# Side-chain substitutions in a nanobody against a Bradyrhizobium PEP-CTERM protein

The site on this Bradyrhizobium PEP-CTERM protein-sorting domain-containing protein posed a mixed chemical problem. Aromatic and aliphatic side chains on its strands lay beside polar loops, so a binder had to cover greasy surface without stranding hydrogen-bonding groups. All structures and binding effects were computed from modelled interfaces, and none was measured.

Target sequence: MWFKSIVVAAGLAVVAMGSTEASASQFLANGSFETGDFTGWNLTGDQGLVFVVDGSAVPYVGGGVTQGAQQGSFYVYEGPVGSEAILSQTFADTIGATLTISGWVTGDGSQPSDVRFLFNGIELGAVNPVPDQQWTQYVFTAIATGNDTFSVAFQNDNSFNGLDNFSVSNISAVPESGTWALMLLGFAGLGALRYYRNRTSVV

Starting nanobody: EVQLVESGGGLVQAGGSLRLSCVASGIIVSLRVMAWYRQPPGNERDWVATIFLDQRNYADSVKGRFTVSRDNAKNTLYLQMNSLEPEDTATYYCWDAFDDIWGQGTLVTVSS

Modelled complex:
Amino acid sequence: MWFKSIVVAAGLAVVAMGSTEASASQFLANGSFETGDFTGWNLTGDQGLVFVVDGSAVPYVGGGVTQGAQQGSFYVYEGPVGSEAILSQTFADTIGATLTISGWVTGDGSQPSDVRFLFNGIELGAVNPVPDQQWTQYVFTAIATGNDTFSVAFQNDNSFNGLDNFSVSNISAVPESGTWALMLLGFAGLGALRYYRNRTSVV
Amino acid sequence: EVQLVESGGGLVQAGGSLRLSCVASGIIVSLRVMAWYRQPPGNERDWVATIFLDQRNYADSVKGRFTVSRDNAKNTLYLQMNSLEPEDTATYYCWDAFDDIWGQGTLVTVSS
Repeated sequence: MWFKSIVVAAGLAVVAMGSTEASASQFLANGSFETGDFTGWNLTGDQGLVFVVDGSAVPYVGGGVTQGAQQGSFYVYEGPVGSEAILSQTFADTIGATLTISGWVTGDGSQPSDVRFLFNGIELGAVNPVPDQQWTQYVFTAIATGNDTFSVAFQNDNSFNGLDNFSVSNISAVPESGTWALMLLGFAGLGALRYYRNRTSVV
Repeated sequence: EVQLVESGGGLVQAGGSLRLSCVASGIIVSLRVMAWYRQPPGNERDWVATIFLDQRNYADSVKGRFTVSRDNAKNTLYLQMNSLEPEDTATYYCWDAFDDIWGQGTLVTVSS
């Protein structure tokens, strides 16, 4: 049970380390729409039925669950008919960097419907049709070219979709916390064993 | 049954103003995504303005000139059209997006 003693000592070190993640560069402004509008975004196409709504005033029923916004208070409530609307942002980045691109989608299963994720006009992936689902995260990668455009294109002919919490970053959205934590516990454990041996020798 | 009835169309000189009304029955206008469309003579129906809760969206061609609004007590949707141009000549329709119901339309003619 040698890890139990090491874990107790490492527990204090983990609290000290819990405040420092490498800063992810977030390339999107207003990715969760918390301004209550499309500030930072370019909205084009069939934009008549595209809204930023307060999730407490306009809850969304998806996957049989009544939901507010995925993050914060506001989300995009959209249902362009017959053609898509497009939300886009252009940003400077470092050529060759791997970008993690993500967004959250909720739907009621109505068709025809789609949500497409694009990088420089090239489709990374599509949700087609948008299923009857709770807020669900979709994640993609792309290689930065120095000045890049993220877009999301969407429609729903017979209902509305919910969109929220778009992100483009140069750091993985899901760090390997288990591996990182095990490495830290391992180093702390070795340090604690040496500390106890040294204390025993002195005593 | 949902029914939408537009009124207020007519002939107006360029630079003038006109207010269209859409009286609804069978729905509560303040709870719906409601829109104005227009169909110019010999052309397809074009989106003009949308209202949902406290949000209003406008086509670029009418921004700053047209205002969509509603009166909840009268269950009525309005389109205030200012600085009218001959290109605004069209039949104007109101639309309930949830039921896909259209009014019969009201003709607006803008003379030069």

Numbering is sequential along each chain rather than by an antibody scheme, and all substitutions were in the binder.

## 1. V to I at position 33 and F to I at position 52

V33 in CDR1 lay against target F51 and F160, while F52 in CDR2 touched target F51, V53, V58 and Y77. Were the binder to take on both substitutions, the predicted result would be a large loss of binding. The mutant had no reliable pose, and this pair alone could not show which change was responsible.

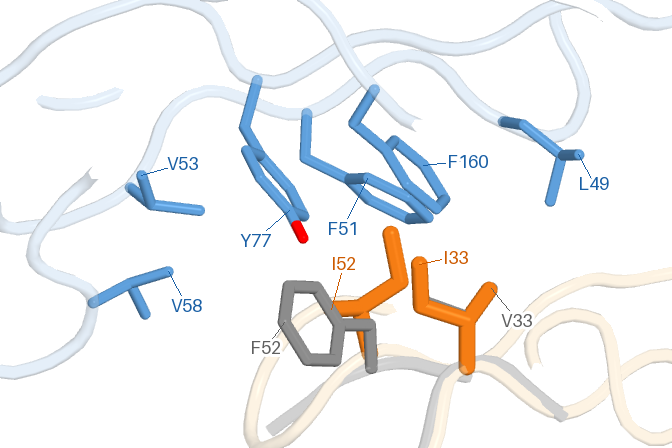
F to I at position 52 and V to I at position 33, overlaid on the earlier pose near target F51, Y77 and F160, with old side chains gray, new ones orange and target residues blue. Here and below, any dashes link polar atoms that lie close in one sampled model; a bond that most other predictions lack is treated as absent in the text.

## 2. W to K at position 95

W95 in CDR3 rested on target L49. The lysine mutant was predicted to be affinity-lowering. No dependable binding geometry emerged, possibly because a flexible, charged chain was a poor substitute for an aromatic ring beside a leucine.

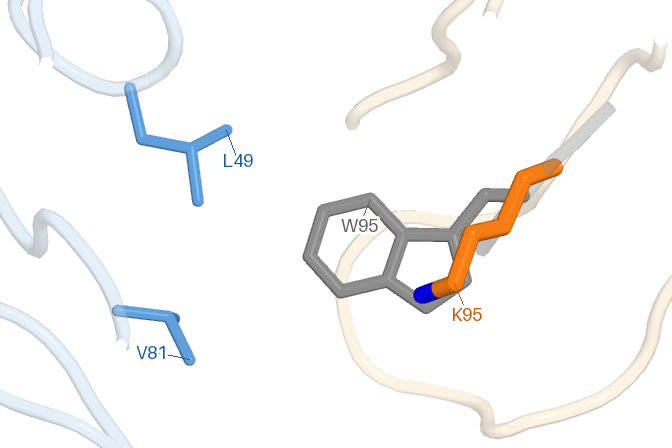
W to K at position 95, with target L49 and V81.

## 3. F to M at position 52

The ring of F52 sat among target F51, V53, V58 and Y77. Swapped into the starting design, methionine impaired predicted binding. It reached the same residues, so the contacts did not explain the loss, although a flexible chain may have filled the space less well than a flat ring.

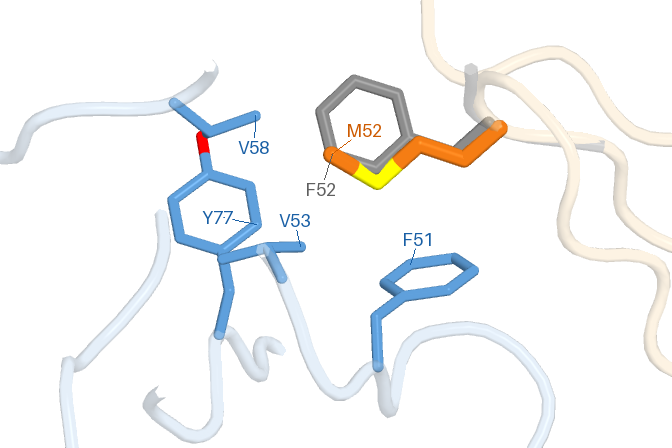
F to M at position 52, with target F51, V53, V58 and Y77.

## 4. T to I at position 50

T50 in CDR2 hydrogen-bonded to the backbone of target G48 and lay against G48 and F51. Predicted binding after the substitution was stronger, and this mutant became the best design so far.

I50 gave up the hydrogen bond but added contact with target L49. Binder N57 now touched target G48 and bonded to its backbone. Isoleucine probably kept threonine's branched shape while better matching the nonpolar surface, with N57 taking over the polar role.

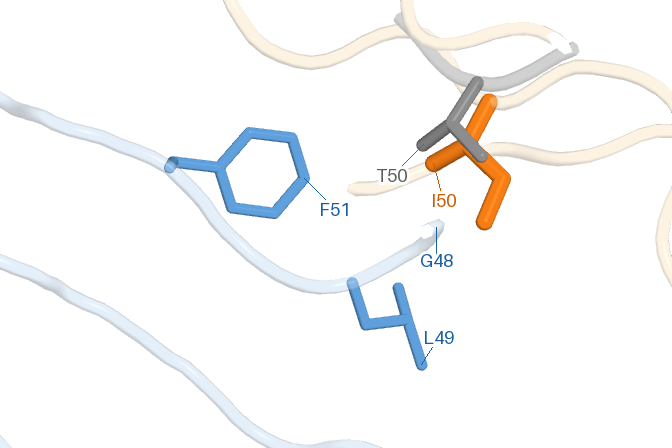
T to I at position 50, with target G48, L49 and F51.

## 5. Q to W at position 55 and F to I at position 98

Q55 in CDR2 touched target F51 and hydrogen-bonded to the backbone of V52, while F98 in CDR3 met target F160. The binder bearing both substitutions fell far below the best design so far in predicted binding. Its placement was uncertain. Losing either the glutamine's bond or the contact between aromatic rings could have contributed.

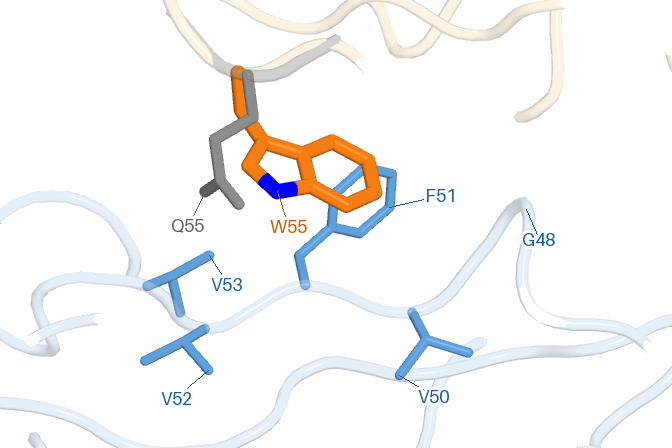
Q to W at position 55, overlaid on the earlier pose near target F51, V52 and V53.

## 6. F to Y at position 52

F52 occupied the patch formed by target F51, V53, V58 and Y77. With tyrosine there, the predicted result was a large loss of binding. No convincing pose was found. Since tyrosine adds only a hydroxyl, the patch may have lacked room or a polar partner for that group.

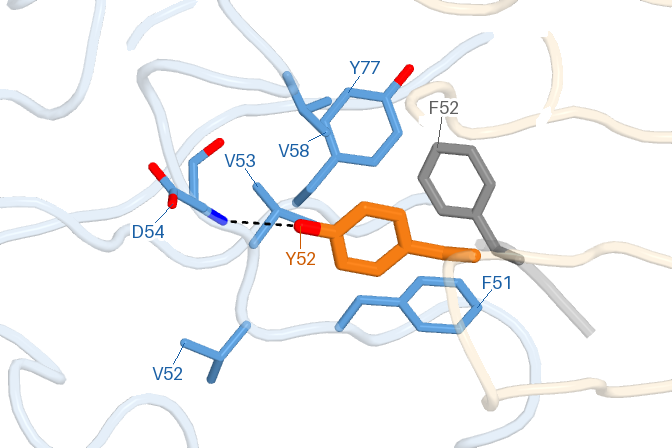
F to Y at position 52, with target F51, V53, D54, V58 and Y77.

## 7. I to L at position 50 and F to R at position 98

I50 covered target G48, L49 and F51, and F98 adjoined target F160. This mutant was predicted to be strongly affinity-lowering. It could not be placed reliably. Leucine moved a branch point and arginine replaced a ring with a charge, but their effects could not be separated.

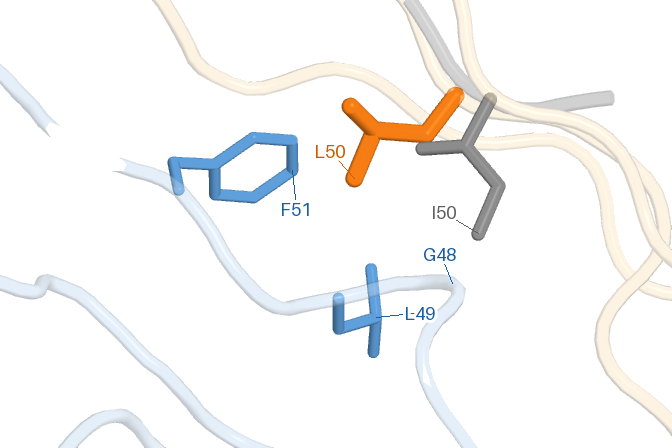
I to L at position 50, with target G48, L49 and F51.

## 8. W to Y at position 95

W95 leaned on target L49. Swapped into the best design so far, tyrosine did not appreciably alter predicted binding, and tryptophan was retained. Y95 only grazed target V81 and D157, while binder A97 regained a contact with L49 that it had made in the starting design. Alongside the lysine result, this suggested that an uncharged ring mattered more than direct contact with L49.

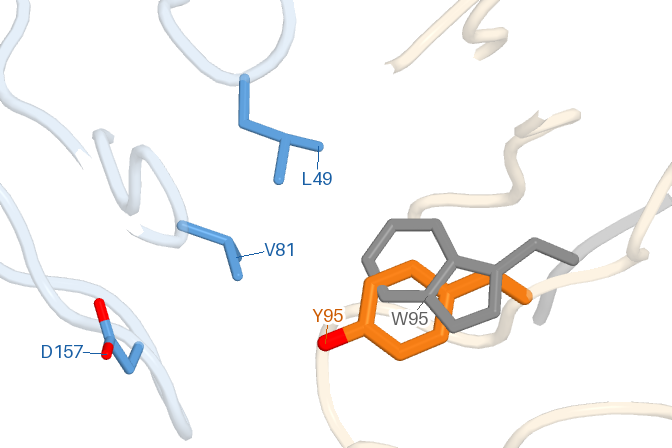
W to Y at position 95, with target L49, V81 and D157.

## 9. I to T at position 50 and F to L at position 52

I50 touched target G48, L49 and F51, and F52 spanned target F51, V53, V58 and Y77. Predicted binding after these substitutions was much weaker. T50 recovered its bond to G48 but did not reach L49, while L52 kept F51 and Y77 but lost both valines. Reduced nonpolar coverage at both positions was the likely cause.

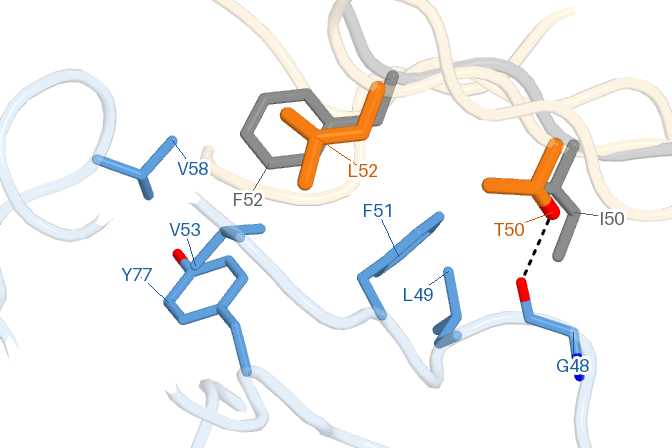
F to L at position 52 and I to T at position 50, with target G48, L49, F51, V53, V58 and Y77.

## 10. V to F at position 33

V33 nestled against target F51 and F160. The binder bearing phenylalanine was predicted to perform far worse than the best design so far. It yielded no trustworthy pose, perhaps because another ring was too bulky to fit beside those of the target.

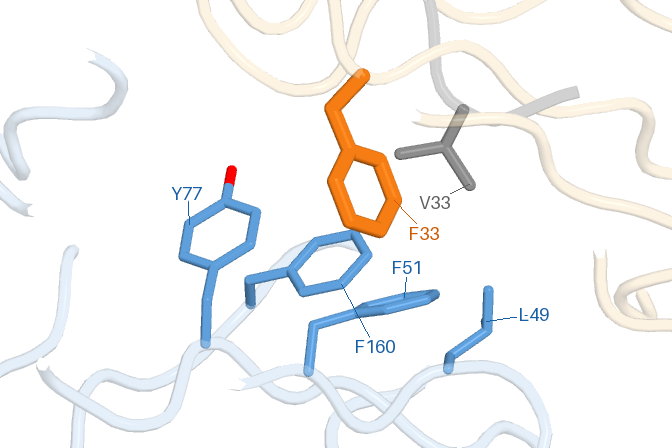
V to F at position 33, with target L49, F51, Y77 and F160.

## 11. F to V at position 52 and Q to F at position 55

Both original residues touched target F51. F52 also reached V53, V58 and Y77, and Q55 bonded to the V52 backbone. Were the binder to adopt this pair, the expected result would be a large loss of binding. The pose was unresolved. Valine offered less reach and phenylalanine no side-chain hydrogen bond, and either could have mattered.

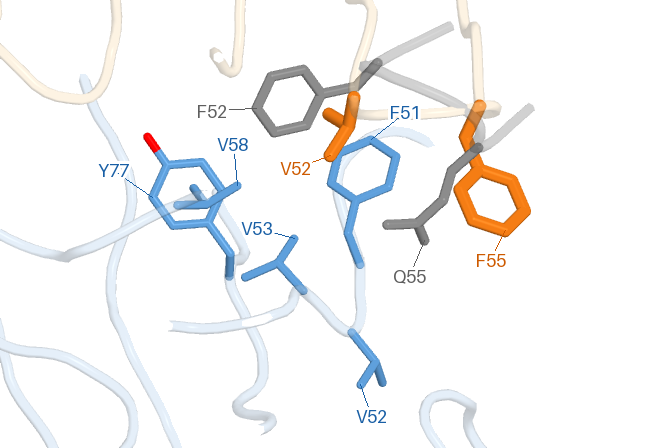
F to V at position 52 and Q to F at position 55, with target F51, V52, V53, V58 and Y77.

## 12. F to W at position 52

F52 fitted against target F51, V53, V58 and Y77. The tryptophan mutant was predicted to be strongly affinity-lowering. It lacked a reliable pose. Together with the methionine and tyrosine results, this implied a space closely matched to a plain phenyl ring.

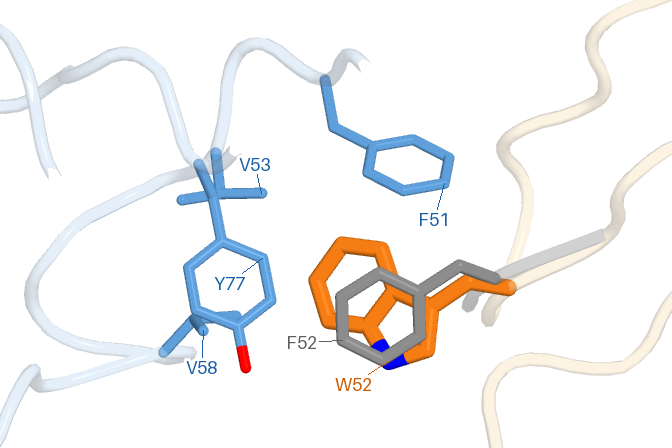
F to W at position 52, overlaid on the earlier pose near target F51, V53, V58 and Y77.

## 13. V to I at position 33

V33 contacted target F51 and F160. Swapped alone into the best design so far, isoleucine boosted predicted binding and was carried forward with I50.

I33 kept the same partners, so its extra carbon probably filled a small gap that could not accommodate phenylalanine. This pointed to F to I at position 52 as the likely liability in mutant 1, although that mutant still had T50.

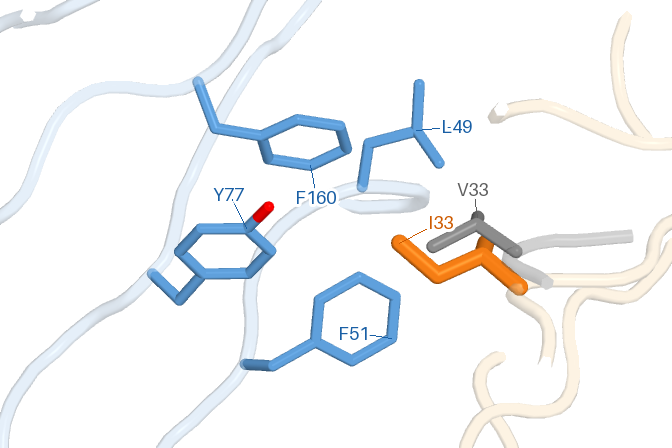
V to I at position 33, with target L49, F51, Y77 and F160.

## 14. N to L at position 57

N57 in CDR2 touched target G48 and hydrogen-bonded to the backbones of G48 and V50. Predicted binding after the substitution was much weaker. No dependable pose remained. Leucine resembles asparagine in size but has no polar group, so it probably left those backbone groups unpartnered.

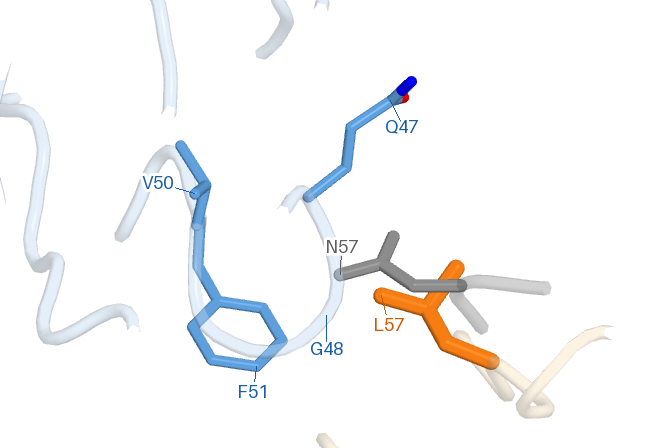
N to L at position 57, with target Q47, G48, V50 and F51.

## 15. R to N at position 32 and A to R at position 97

In the best design so far, neither R32 in CDR1 nor A97 in CDR3 made a persistent target contact. The binder bearing both substitutions outperformed that design in predicted binding and replaced it.

N32 likewise made no lasting contact. R97 lay against target L49 and F160 and hydrogen-bonded to the backbones of N156 and S159, while binder F98 regained a contact with F160 that had lapsed. Arginine's aliphatic stem and polar tip plausibly suited this border between greasy surface and loop, but neither substitution was tested alone.

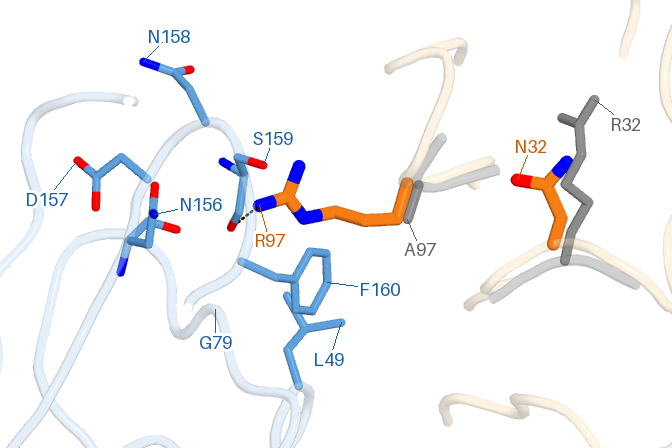
A to R at position 97 and R to N at position 32, with target L49, N156, S159 and F160.

## 16. N to H at position 57

N57 touched target G48 and bridged the backbones of G48 and V50. With histidine in its place, the predicted result was a large loss of binding. H57 kept the V50 bond and touched target F51, but lost G48. Binder W47 also lost target Q47, and binder R97 lost target L49. As with leucine, the likely problem was that the side chain could not reproduce asparagine's bridge.

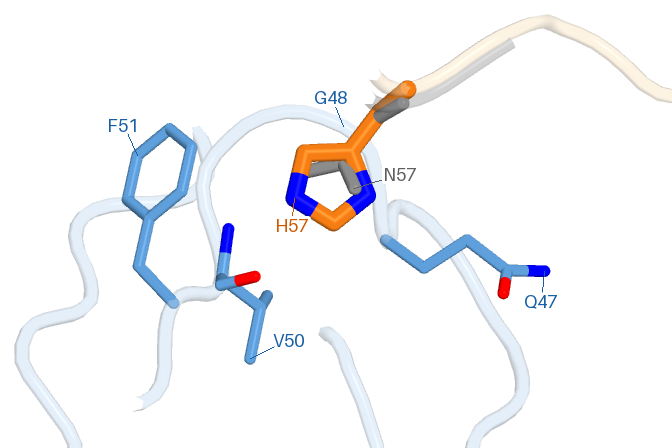
N to H at position 57, with target Q47, G48, V50 and F51.

## The final design and what the predictions favored

Mutant 15 was the best overall, carrying N32, I33, I50 and R97. Its modelled interface was well defined, and its predicted binding far exceeded that of the start.

Final nanobody: EVQLVESGGGLVQAGGSLRLSCVASGIIVSLNIMAWYRQPPGNERDWVAIIFLDQRNYADSVKGRFTVSRDNAKNTLYLQMNSLEPEDTATYYCWDRFDDIWGQGTLVTVSS

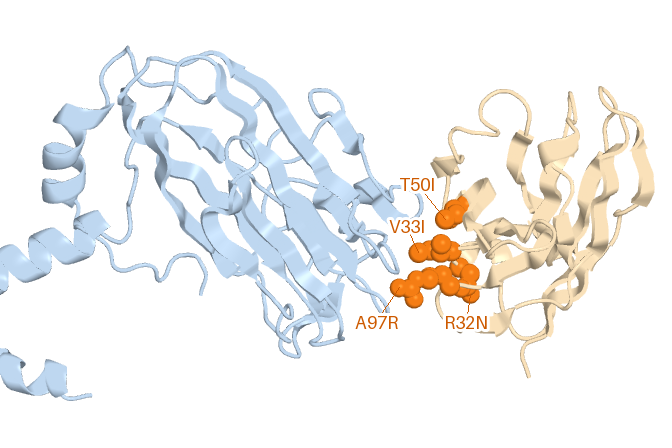
The final complex, with the target pale blue, the binder pale orange and side chains that differ from the start as orange spheres.

The predictions favored closely fitted nonpolar side chains around target F51: isoleucine at binder positions 33 and 50, and phenylalanine at 52. At the edges they favored bonds to the target backbone, above all from binder N57 to G48 and V50. Binder R97, introduced together with N32, added bonds to target N156 and S159, and position 95 accepted tryptophan or tyrosine.

Binder Q55 and F98 were changed only in pairs, and framework W47, against target Q47 and G48, was never varied, so their individual importance remained open. The predictions argued against a bulky ring at position 33, lysine at 95, leucine or histidine at 57, and every replacement tried for the binder's F52.